Student: The target is tRNA dimethylallyltransferase from Negativicutes: MEKFKLIVILGATAVGKTALSLSLAKKLSTEIISGDSMLVYKGFDIGSAKPNKTELAEVKHHLIDILPPNAKYNVMDFCDEAKKIIANLNSAGKIPILAGGTGLYIKSLIEGYEFSEDKTKSTKSYFSKNGELVYDTFVIGLRRERGALYERINKRVEMMAKDGLFEEVENLLKYTDKTSQSMQGIGYKEVVSYLNNEISKAESIENIKKNTRHFAKRQFTWYKKMPYISWYDIDGLSEDEIFEKVYFDVMRRFSSSAQI

The starting binder is a nanobody: QVQLVESGGGSAQPGGSLRLSCAVSGSTNGIISLGWFRQAPGKQRELVARIFSSGGTTNYADSVKGRFTISRDNGWNTVYLQSNSLKPEDSAVYYCNVLSENLELQEIYDYWGQGTQVTVSS

A model of the two together, with the target as the first chain:
Amino acid sequence: MEKFKLIVILGATAVGKTALSLSLAKKLSTEIISGDSMLVYKGFDIGSAKPNKTELAEVKHHLIDILPPNAKYNVMDFCDEAKKIIANLNSAGKIPILAGGTGLYIKSLIEGYEFSEDKTKSTKSYFSKNGELVYDTFVIGLRRERGALYERINKRVEMMAKDGLFEEVENLLKYTDKTSQSMQGIGYKEVVSYLNNEISKAESIENIKKNTRHFAKRQFTWYKKMPYISWYDIDGLSEDEIFEKVYFDVMRRFSSSAQI
Amino acid sequence: QVQLVESGGGSAQPGGSLRLSCAVSGSTNGIISLGWFRQAPGKQRELVARIFSSGGTTNYADSVKGRFTISRDNGWNTVYLQSNSLKPEDSAVYYCNVLSENLELQEIYDYWGQGTQVTVSS
């Protein structure tokens, strides 16, 4: 029996995943599934770096804006929904693109983390054995030199502040509070600290930059646990050059599939 | 960063009832499931009952179906096991369990209580 097919795009925050995912989804006439733990929340737009309305209109994105600000969401919720979407798209002759974000979510999905009620032991479920993924999967990893990545992170955070991040958080606090899961995200918890008079505005921005850089470093360490990633070093490449390299490899990887 | 404290254990007659409680302290964000496991002397720890955060789906060991009921409060601060129609083979140390994600560390963790003894006389 043929496994359902899946393309995965991952890499550290601010590396450039959105542009690639959109170009590839358009070229393949398919849809994007968000693997991000924050994009599920309505109203968390600026601090989460959510694709803008034009980008969301160009290609269907799943698992974006599906929850109110006060909702809980976890890796089991993600896996349960993503499995349905992958099956539906494959049945429609499309190879879905899983884009983002949360490495635990991506790894749990494609390595087959079991949350099943069939477990008889108290220990956490094991991932599948090395080298065999649940899906017929091509995993694309984007990476940049650390200094270049950190500069991109710092600039993005400056733009978030300019684009209204602080107003966004003030408005969200009408619908939830500082203890909610959504408010624990980088970009949100630091602004909450500012709004509570615990730190200055300038300090909140610097903390967002620092926390985002630390998160990116942890993402790199985490990805080393996934030996099946096809890495692309993208420093100095245009978006078109990145797309052409990746698209060539995707077509070669799935050359025998009627879905291409 | 989750701490679990069980209570409600003790002795019962066959056919009796006990209600186990587990107090959950710390952050409840990221909880995937809350549950009860048990371990009898010389045996492996086994699932008794579990409730998942998503949709409230429950999972029971076959040996307790229809006799035990798991529940929780709305705040995820307490999980209960109502243990009815107790049998001698239900005698064990009962452990509260929380399965939780930690997105900062990108890991899934089990948290365990210290256990509470249930003894059903033969």
């Amino acid at each position: 029996m043929e496994k359902f097919k899946l393309i995965v795009i991952l890499g550290a925050t601010a590396v450039g995943k959105t542009a690639l995912s959109l170009s590839l989804a358009k070229k393949l006439s398919t849809e994007i599934i968000s693997g991000d733990s924050m994009l599920v929340y309505k109203g968390f737009d600026i601090g989460s770096a959510k694709p803008n309305k034009t980008e969301l209109a160009e290609v269907k994105h799943h698992l974006i804006d599906i929850l109110p600000p006060n909702a809980k969401y976890n890796v089991m919720d993600f896996c349960d929904e993503a499995k349905k979407i992958i099956a539906n798209l494959n049945s429609a002759g499309k190879i879905p693109i899983l884009a983002g974000g949360t490495g635990l979510y991506i790894k749990s999905l494609i390595e087959g983390y079991e949350f099943s009620e069939d477990k008889t032991k108290s220990t956490k479920s094991y991932f599948s054995k090395n080298g065999e993924l649940v899906y017929d999967t091509f995993v694309i990893g984007l990476r940049r030199e650390r200094g270049a990545l950190y500069e991109r992170i710092n600039k993005r955070v400056e733009m978030m502040a300019k684009d209204g991040l602080f107003e966004e958080v003030e408005n969200l606090l009408k619908y939830t509070d500082k203890t909610s899961q959504s408010m624990q995200g980088i970009g949100y918890k630091e602004v909450v600290s500012y709004l509570n008079n615990e730190i200055s505005k300038a300090e909140s921005i610097e903390n967002i930059k620092k926390n985002t850089r630390h998160f990116a470093k942890r993402q790199f360490t985490w990805y080393k646990k996934m030996p099946y990633i096809s890495w692309y070093d993208i420093d100095g490449l245009s978006e078109d050059e990145i797309f052409e390299k990746v698209y060539f490899d995707v077509m070669r990887r799935f050359s025998s599939s009627a879905q291409i | 960063q989750v701490q679990l404290v069980e209570s409600g254990g003790g002795s019962a007659q066959p056919g009796g009832s006990l209600r186990l409680s587990c107090a959950v302290s710390g952050s409840t964000n990221g909880i995937i499931s809350l549950g009860w496991f048990r371990q009898a002397p010389g045996k492996q720890r086994e699932l008794v009952a579990r409730i998942f955060s998503s949709g409230g789906t429950t999972n029971y060991a076959d040996s307790v179906k229809g006799r035990f009921t798991i529940s929780r409060d709305n705040g995820w601060n307490t999980v209960y096991l109502q243990s009815n129609s107790l049998k001698p083979e239900d005698s064990a140390v009962y452990y509260c369990n929380v399965l939780s994600e930690n997105l900062e560390l990108q890991e899934i963790y089990d948290y365990w209580g210290q256990g509470t003894q249930v003894t059903v006389s033969s």

Where do they meet?

Tutor: The binder's CDR1 and CDR2 loops cover the target from Lys72 to Asp77, while CDR3 reaches target Gly103, Leu104, Tyr105, Arg218 and Trp222. Numbering is sequential along each chain. All structures and binding effects here are computed, and confirming them would take experiments.

Student: What does L103V+Q106N do in CDR3? Binder Leu103 rests on target Tyr105, and binder Gln106 hydrogen-bonds to the target backbone at Gly103 and Leu104.

Tutor: This mutant is predicted to bind more tightly and becomes the baseline. Val103 adds contacts with target Ser37 and Thr102, while Asn106 keeps those hydrogen bonds and also packs against their partners. Shorter side chains may fit more snugly, though neither mutation is isolated here.

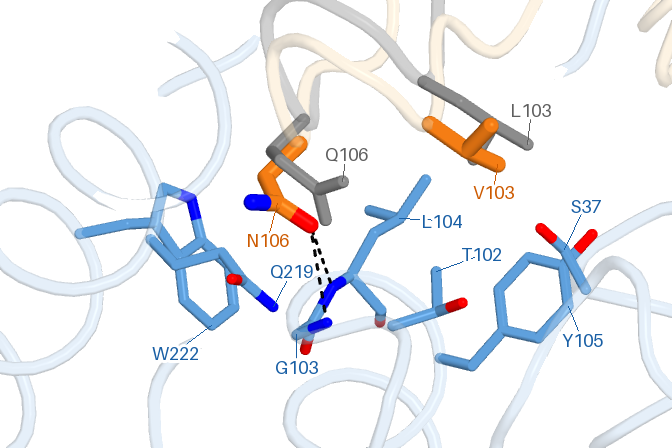
L103V+Q106N, with old side chains gray, new ones orange, and target residues including Thr102, Gly103 and Tyr105 blue. Here and below, any dashes link polar atoms that lie close in one sampled model; the text counts only contacts that most of the models share.

Student: And S33A? Binder Ser33, in CDR1, has no lasting target contact.

Tutor: It is predicted to be neutral, so we keep serine. Alanine finds no partner either.

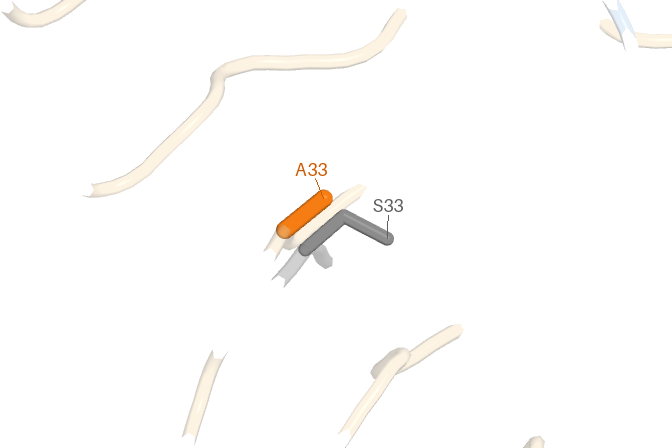
S33A, with no target residue near enough to draw.

Student: What about E101L+N106L+Y109G? Binder Glu101 hydrogen-bonds to target Tyr105 and the Val75 backbone, binder Asn106 holds its backbone partners, and binder Tyr109 grazes target Thr123.

Tutor: Computed binding drops sharply, and the baseline stays. No reliable pose emerges. Leucine's side chain cannot hydrogen-bond and glycine may loosen CDR3, but the blame cannot be divided.

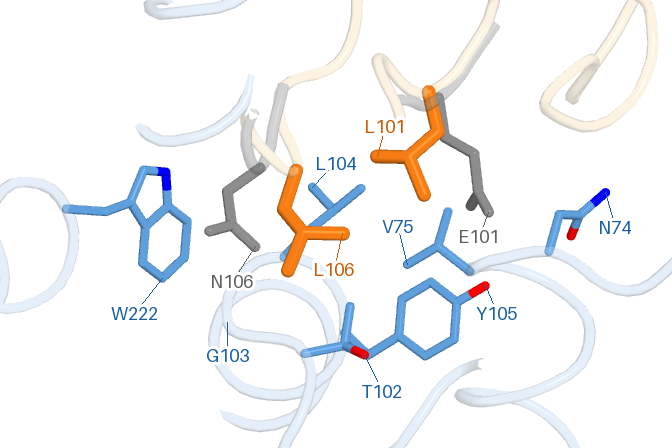
E101L+N106L laid onto the earlier pose, near target Val75, Gly103 and Tyr105.

Student: Suppose N106Q restores glutamine beside target Gly103 and Leu104?

Tutor: Predicted binding barely moves, and asparagine stays. Gln106 keeps the bond to target Gly103 and shifts toward target Phe215 and Arg218. Either amide seems to serve, suggesting that L103V drives the earlier gain.

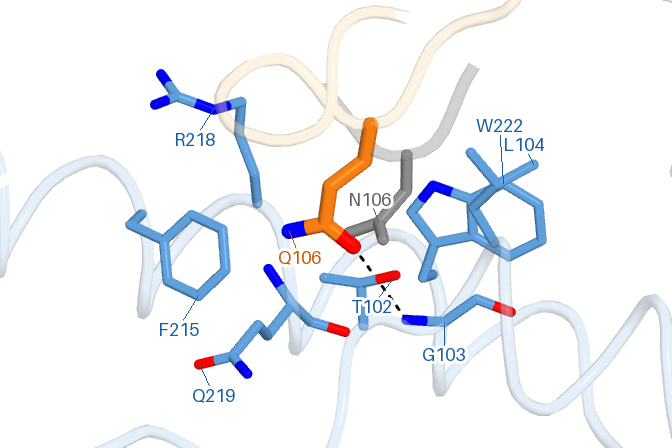
N106Q among target Gly103, Leu104, Phe215 and Arg218.

Student: How about N29Q in CDR1? Binder Asn29 hydrogen-bonds to target Lys72 and the target backbone at Thr179 and Gln181.

Tutor: This mutant is predicted to bind more weakly and is dropped. Gln29 loses those bonds and only brushes target Gln181 and Gln184. The extra methylene probably pushes the amide out of register.

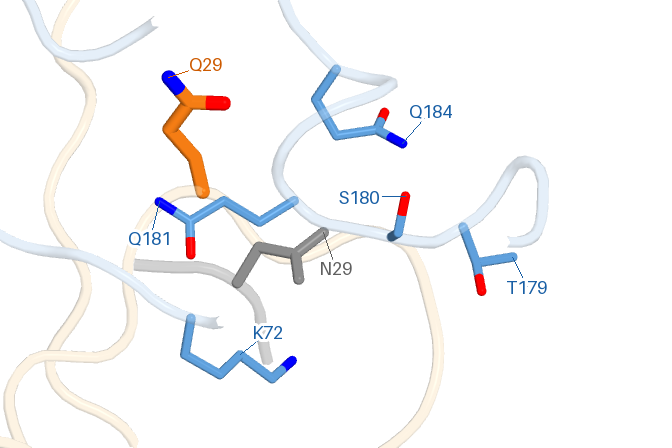
N29Q near target Lys72, Thr179 and Gln181.

Student: And S54L in CDR2? Binder Ser54 touches target Met76 and hydrogen-bonds to target Asp77.

Tutor: Computed binding goes down, so serine remains. Leu54 merely lies against Asp77, and a hydrocarbon likely suits that carboxylate less than a hydroxyl does.

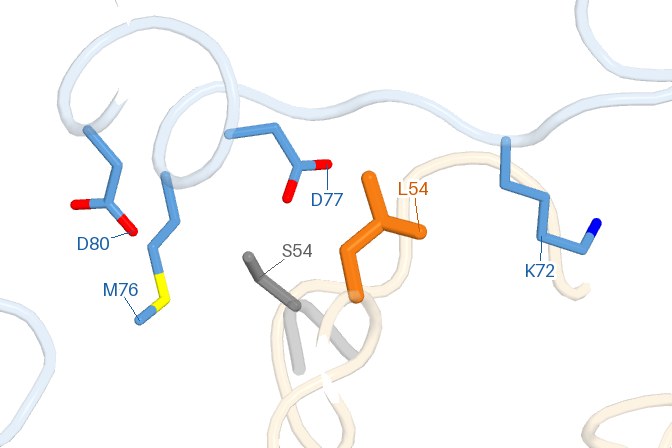
S54L beside target Met76 and Asp77.

Student: Nearby, binder Phe52 sits against target Met76, Phe115 and Ser116. What does F52Q do?

Tutor: It is predicted to be deleterious and is discarded. Of those partners, Gln52 retains only Met76, apparently giving up packing with nothing in return.

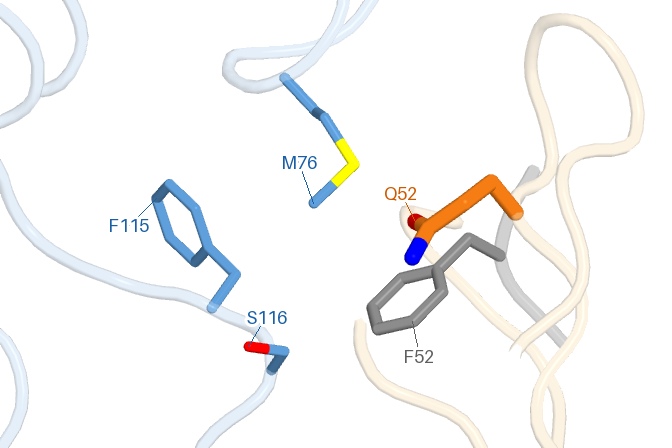
F52Q with target Met76, Phe115 and Ser116.

Student: What of G30D? Binder Gly30 just skims target Gln181.

Tutor: Predicted binding is much weaker, so glycine stays. Asp30 finds no stable partner, and binder Asn29 loses its bonds to target Lys72 and Gln181. CDR1 may need glycine's flexibility to position that neighbour.

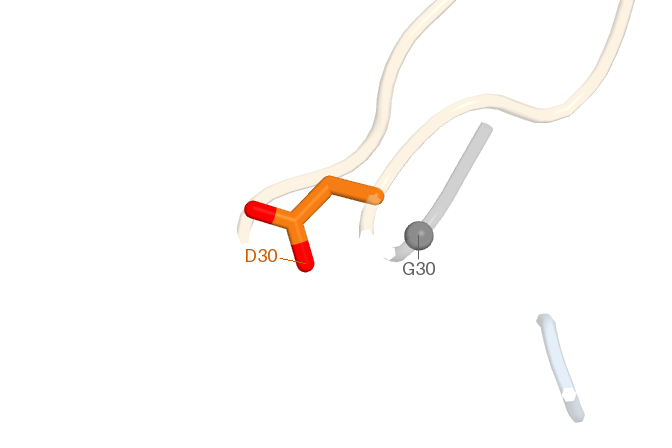
G30D, with no target residue within drawing distance.

Student: And S53Q+V103Q+L105E? Binder Ser53 hydrogen-bonds to target Asn74, binder Val103 meets target Ser37, Thr102 and Tyr105, and binder Leu105 leans on target Arg218.

Tutor: Computed binding holds level, leaving the baseline in place. Gln53 keeps its bond and reaches target Lys72, and Gln103 hydrogen-bonds to target Ser37 and Tyr105. However, Glu105 leaves Arg218, and binder Asn29 loses its bond to Lys72. Gains and losses may cancel.

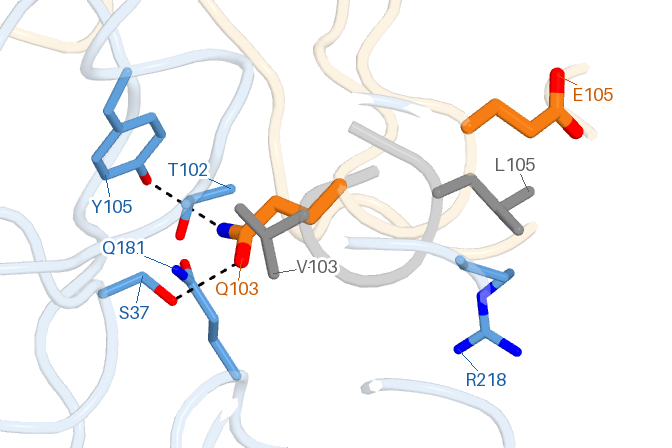
V103Q+L105E near target Ser37, Tyr105 and Arg218.

Student: What about R50M+F52S? Binder Arg50 bonds to the target backbone at Phe115 and Glu117, beside the patch that binder Phe52 covers.

Tutor: The pair is predicted to be harmless, but is not adopted. Both new residues make only glancing contact, and binder Ser54 loses its bond to target Asp77. The contacts do not explain why this is tolerated when F52Q is not.

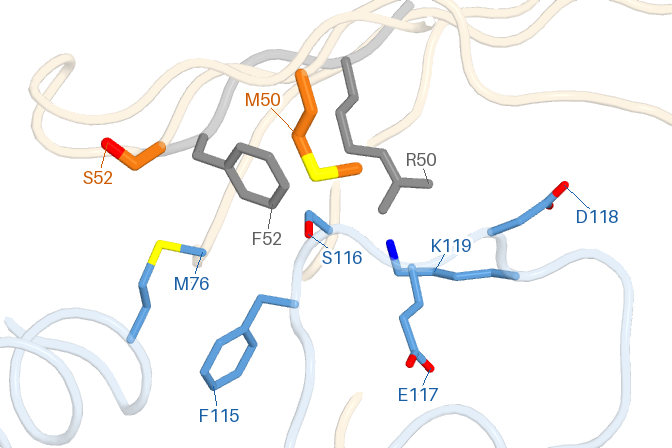
R50M+F52S near target Met76, Phe115 and Glu117.

Student: How does S53T+L99M+E101L fare? Binder Ser53 bonds to target Asn74, binder Leu99 touches target Tyr126, and binder Glu101 links target Val75 and Tyr105.

Tutor: It is predicted to bind far more weakly and is set aside, with no trustworthy pose. Both mutants containing E101L lose their pose, which points to the glutamate's hydrogen bonds without proving the case.

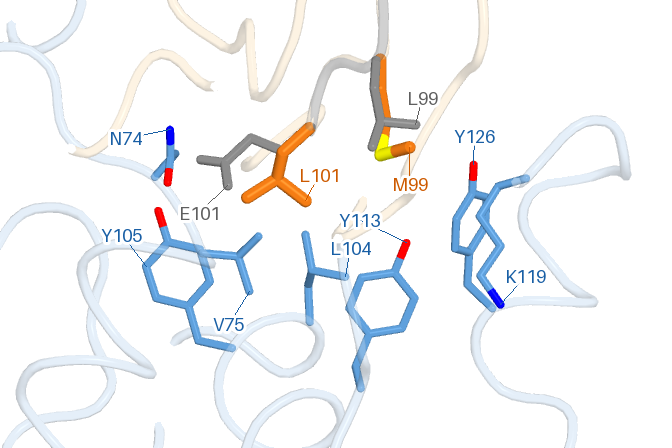
L99M+E101L laid onto the earlier pose, near target Val75, Tyr105 and Tyr126.

Student: And S53Y alone, replacing that serine bonded to target Asn74?

Tutor: Computed binding goes up, making this the baseline. Tyr53 lies against target Lys72, binder Ser54 takes over bonding to Asn74, and the backbone of binder Gly30 bonds to target Gln181. The ring plausibly suits lysine's long hydrocarbon stem.

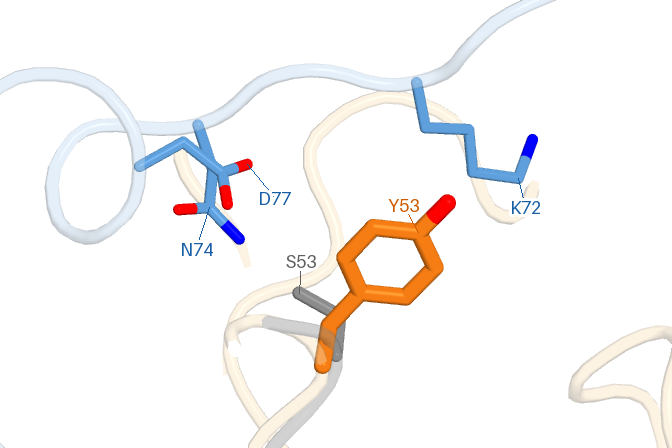
S53Y with target Lys72, Asn74 and Asp77.

Student: Binder Ile31 hydrogen-bonds to target Asn74 through its own backbone. What happens with I31F?

Tutor: Predicted binding is about the same, so isoleucine stays. Phe31 makes the same bond, which presumably depends little on the side chain.

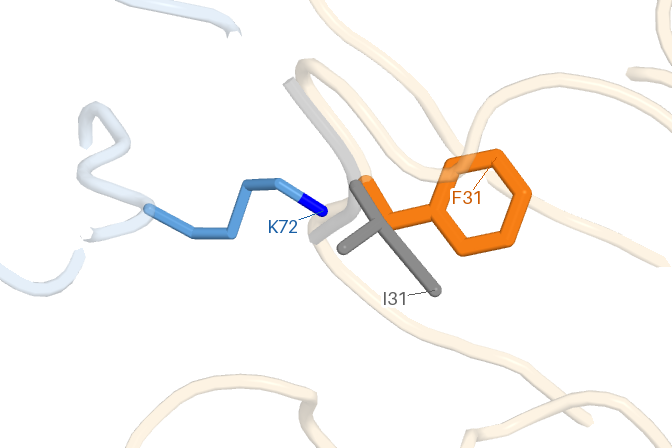
I31F near target Lys72.

Student: What about S33A+F52R? Binder Ser33 now bonds to target Lys121, and binder Phe52 still covers target Met76, Phe115 and Ser116.

Tutor: Together they are predicted to be neutral and are not kept. Arg52 holds Met76 and forms salt bridges with target Asp77 and Asp80. Ala33 loses its partner, though, and binder Thr28 and Asn29 release target Lys72, perhaps offsetting the charge pairing.

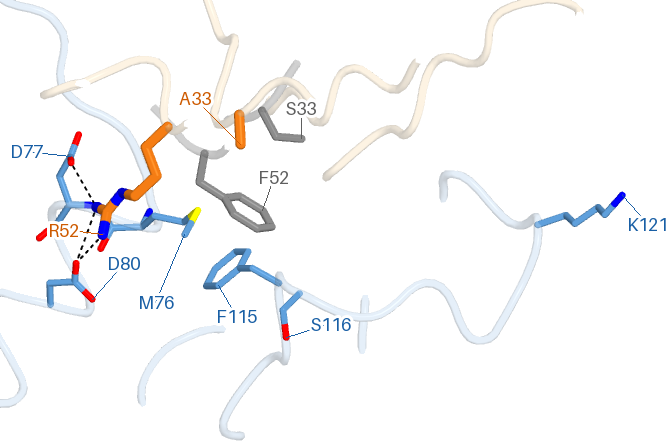
S33A+F52R near target Met76, Asp77, Asp80 and Lys121.

Student: And F52R+Y109E+D110N? Binder Phe52 has those same contacts, while binder Tyr109 and Asp110 hardly reach the target around Thr123.

Tutor: Predicted binding is stronger, and all three mutations join the baseline. Arg52 again touches target Met76 and pairs with target Asp77 and Asp80, this time with CDR1 still bonded to target Lys72. Glu109 and Asn110 make no persistent contact. The salt bridges may help, but the gain belongs to the combination.

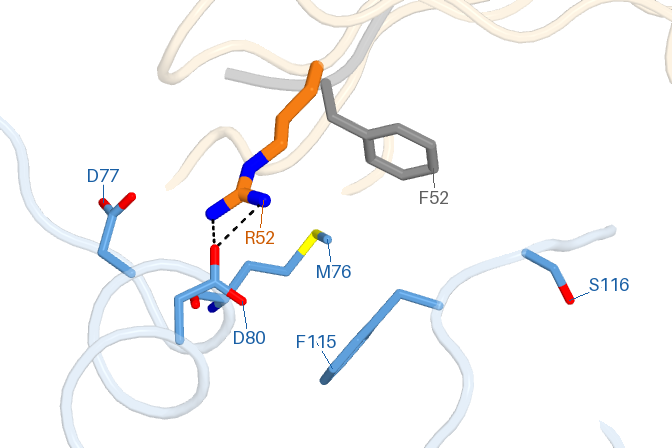
F52R with target Met76, Asp77 and Asp80.

Student: What does L105Y do where binder Leu105 meets target Arg218?

Tutor: Computed binding is essentially unchanged, and leucine remains. Tyr105 rests on the same arginine, so the ring seems to add little.

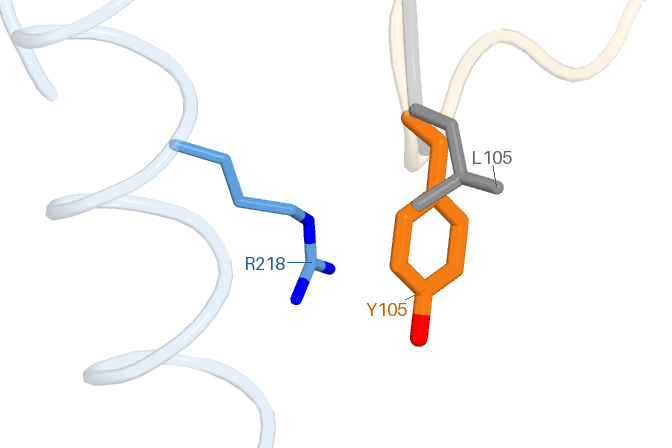
L105Y beside target Arg218.

Student: And I108V? Binder Ile108 nestles against target Leu104 and Phe115.

Tutor: It is predicted to be neutral, so the baseline stands. Val108 keeps both partners, touches target Tyr126 and forms a backbone bond with target Thr123. Either branched side chain appears adequate.

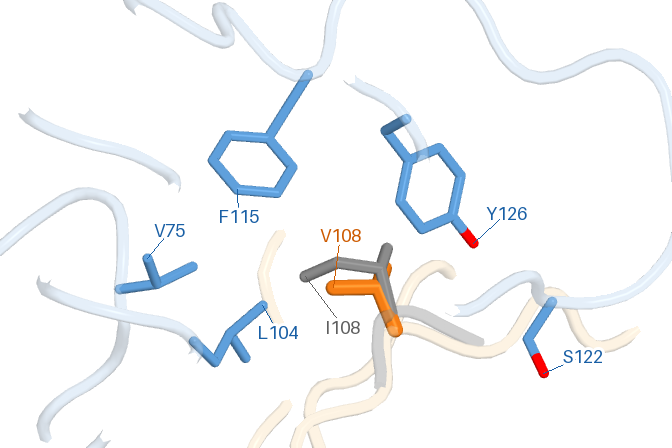
I108V among target Leu104, Phe115 and Tyr126.

Student: Which design is best overall?

Tutor: The one carrying F52R+S53Y+L103V+Q106N+Y109E+D110N, predicted to bind far more tightly than the start, with a confidently modelled interface: QVQLVESGGGSAQPGGSLRLSCAVSGSTNGIISLGWFRQAPGKQRELVARIRYSGGTTNYADSVKGRFTISRDNGWNTVYLQSNSLKPEDSAVYYCNVLSENVELNEIENYWGQGTQVTVSS

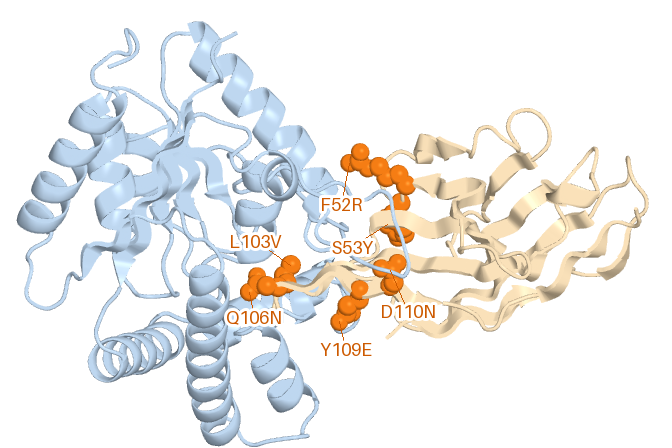
The final complex, with the target pale blue, the binder pale orange and the mutated side chains as orange spheres.

Student: So what does this target want from a binder?

Tutor: In CDR1, the predictions favor a short amide at 29, followed by glycine. In CDR2, they favor an aromatic ring at 53 against target Lys72, a small hydroxyl at 54 for target Asp77 and, alongside Y109E+D110N, arginine at 52 facing target Asp77 and Asp80. In CDR3, they favor keeping Glu101, with compact Val103 against target Tyr105, an amide at 106 for the target backbone and a branched hydrophobe at 108. They argue against lengthening binder Asn29, placing aspartate at 30 or glutamine at 52, and swapping hydrogen-bonding side chains for leucine at 54 and probably 101.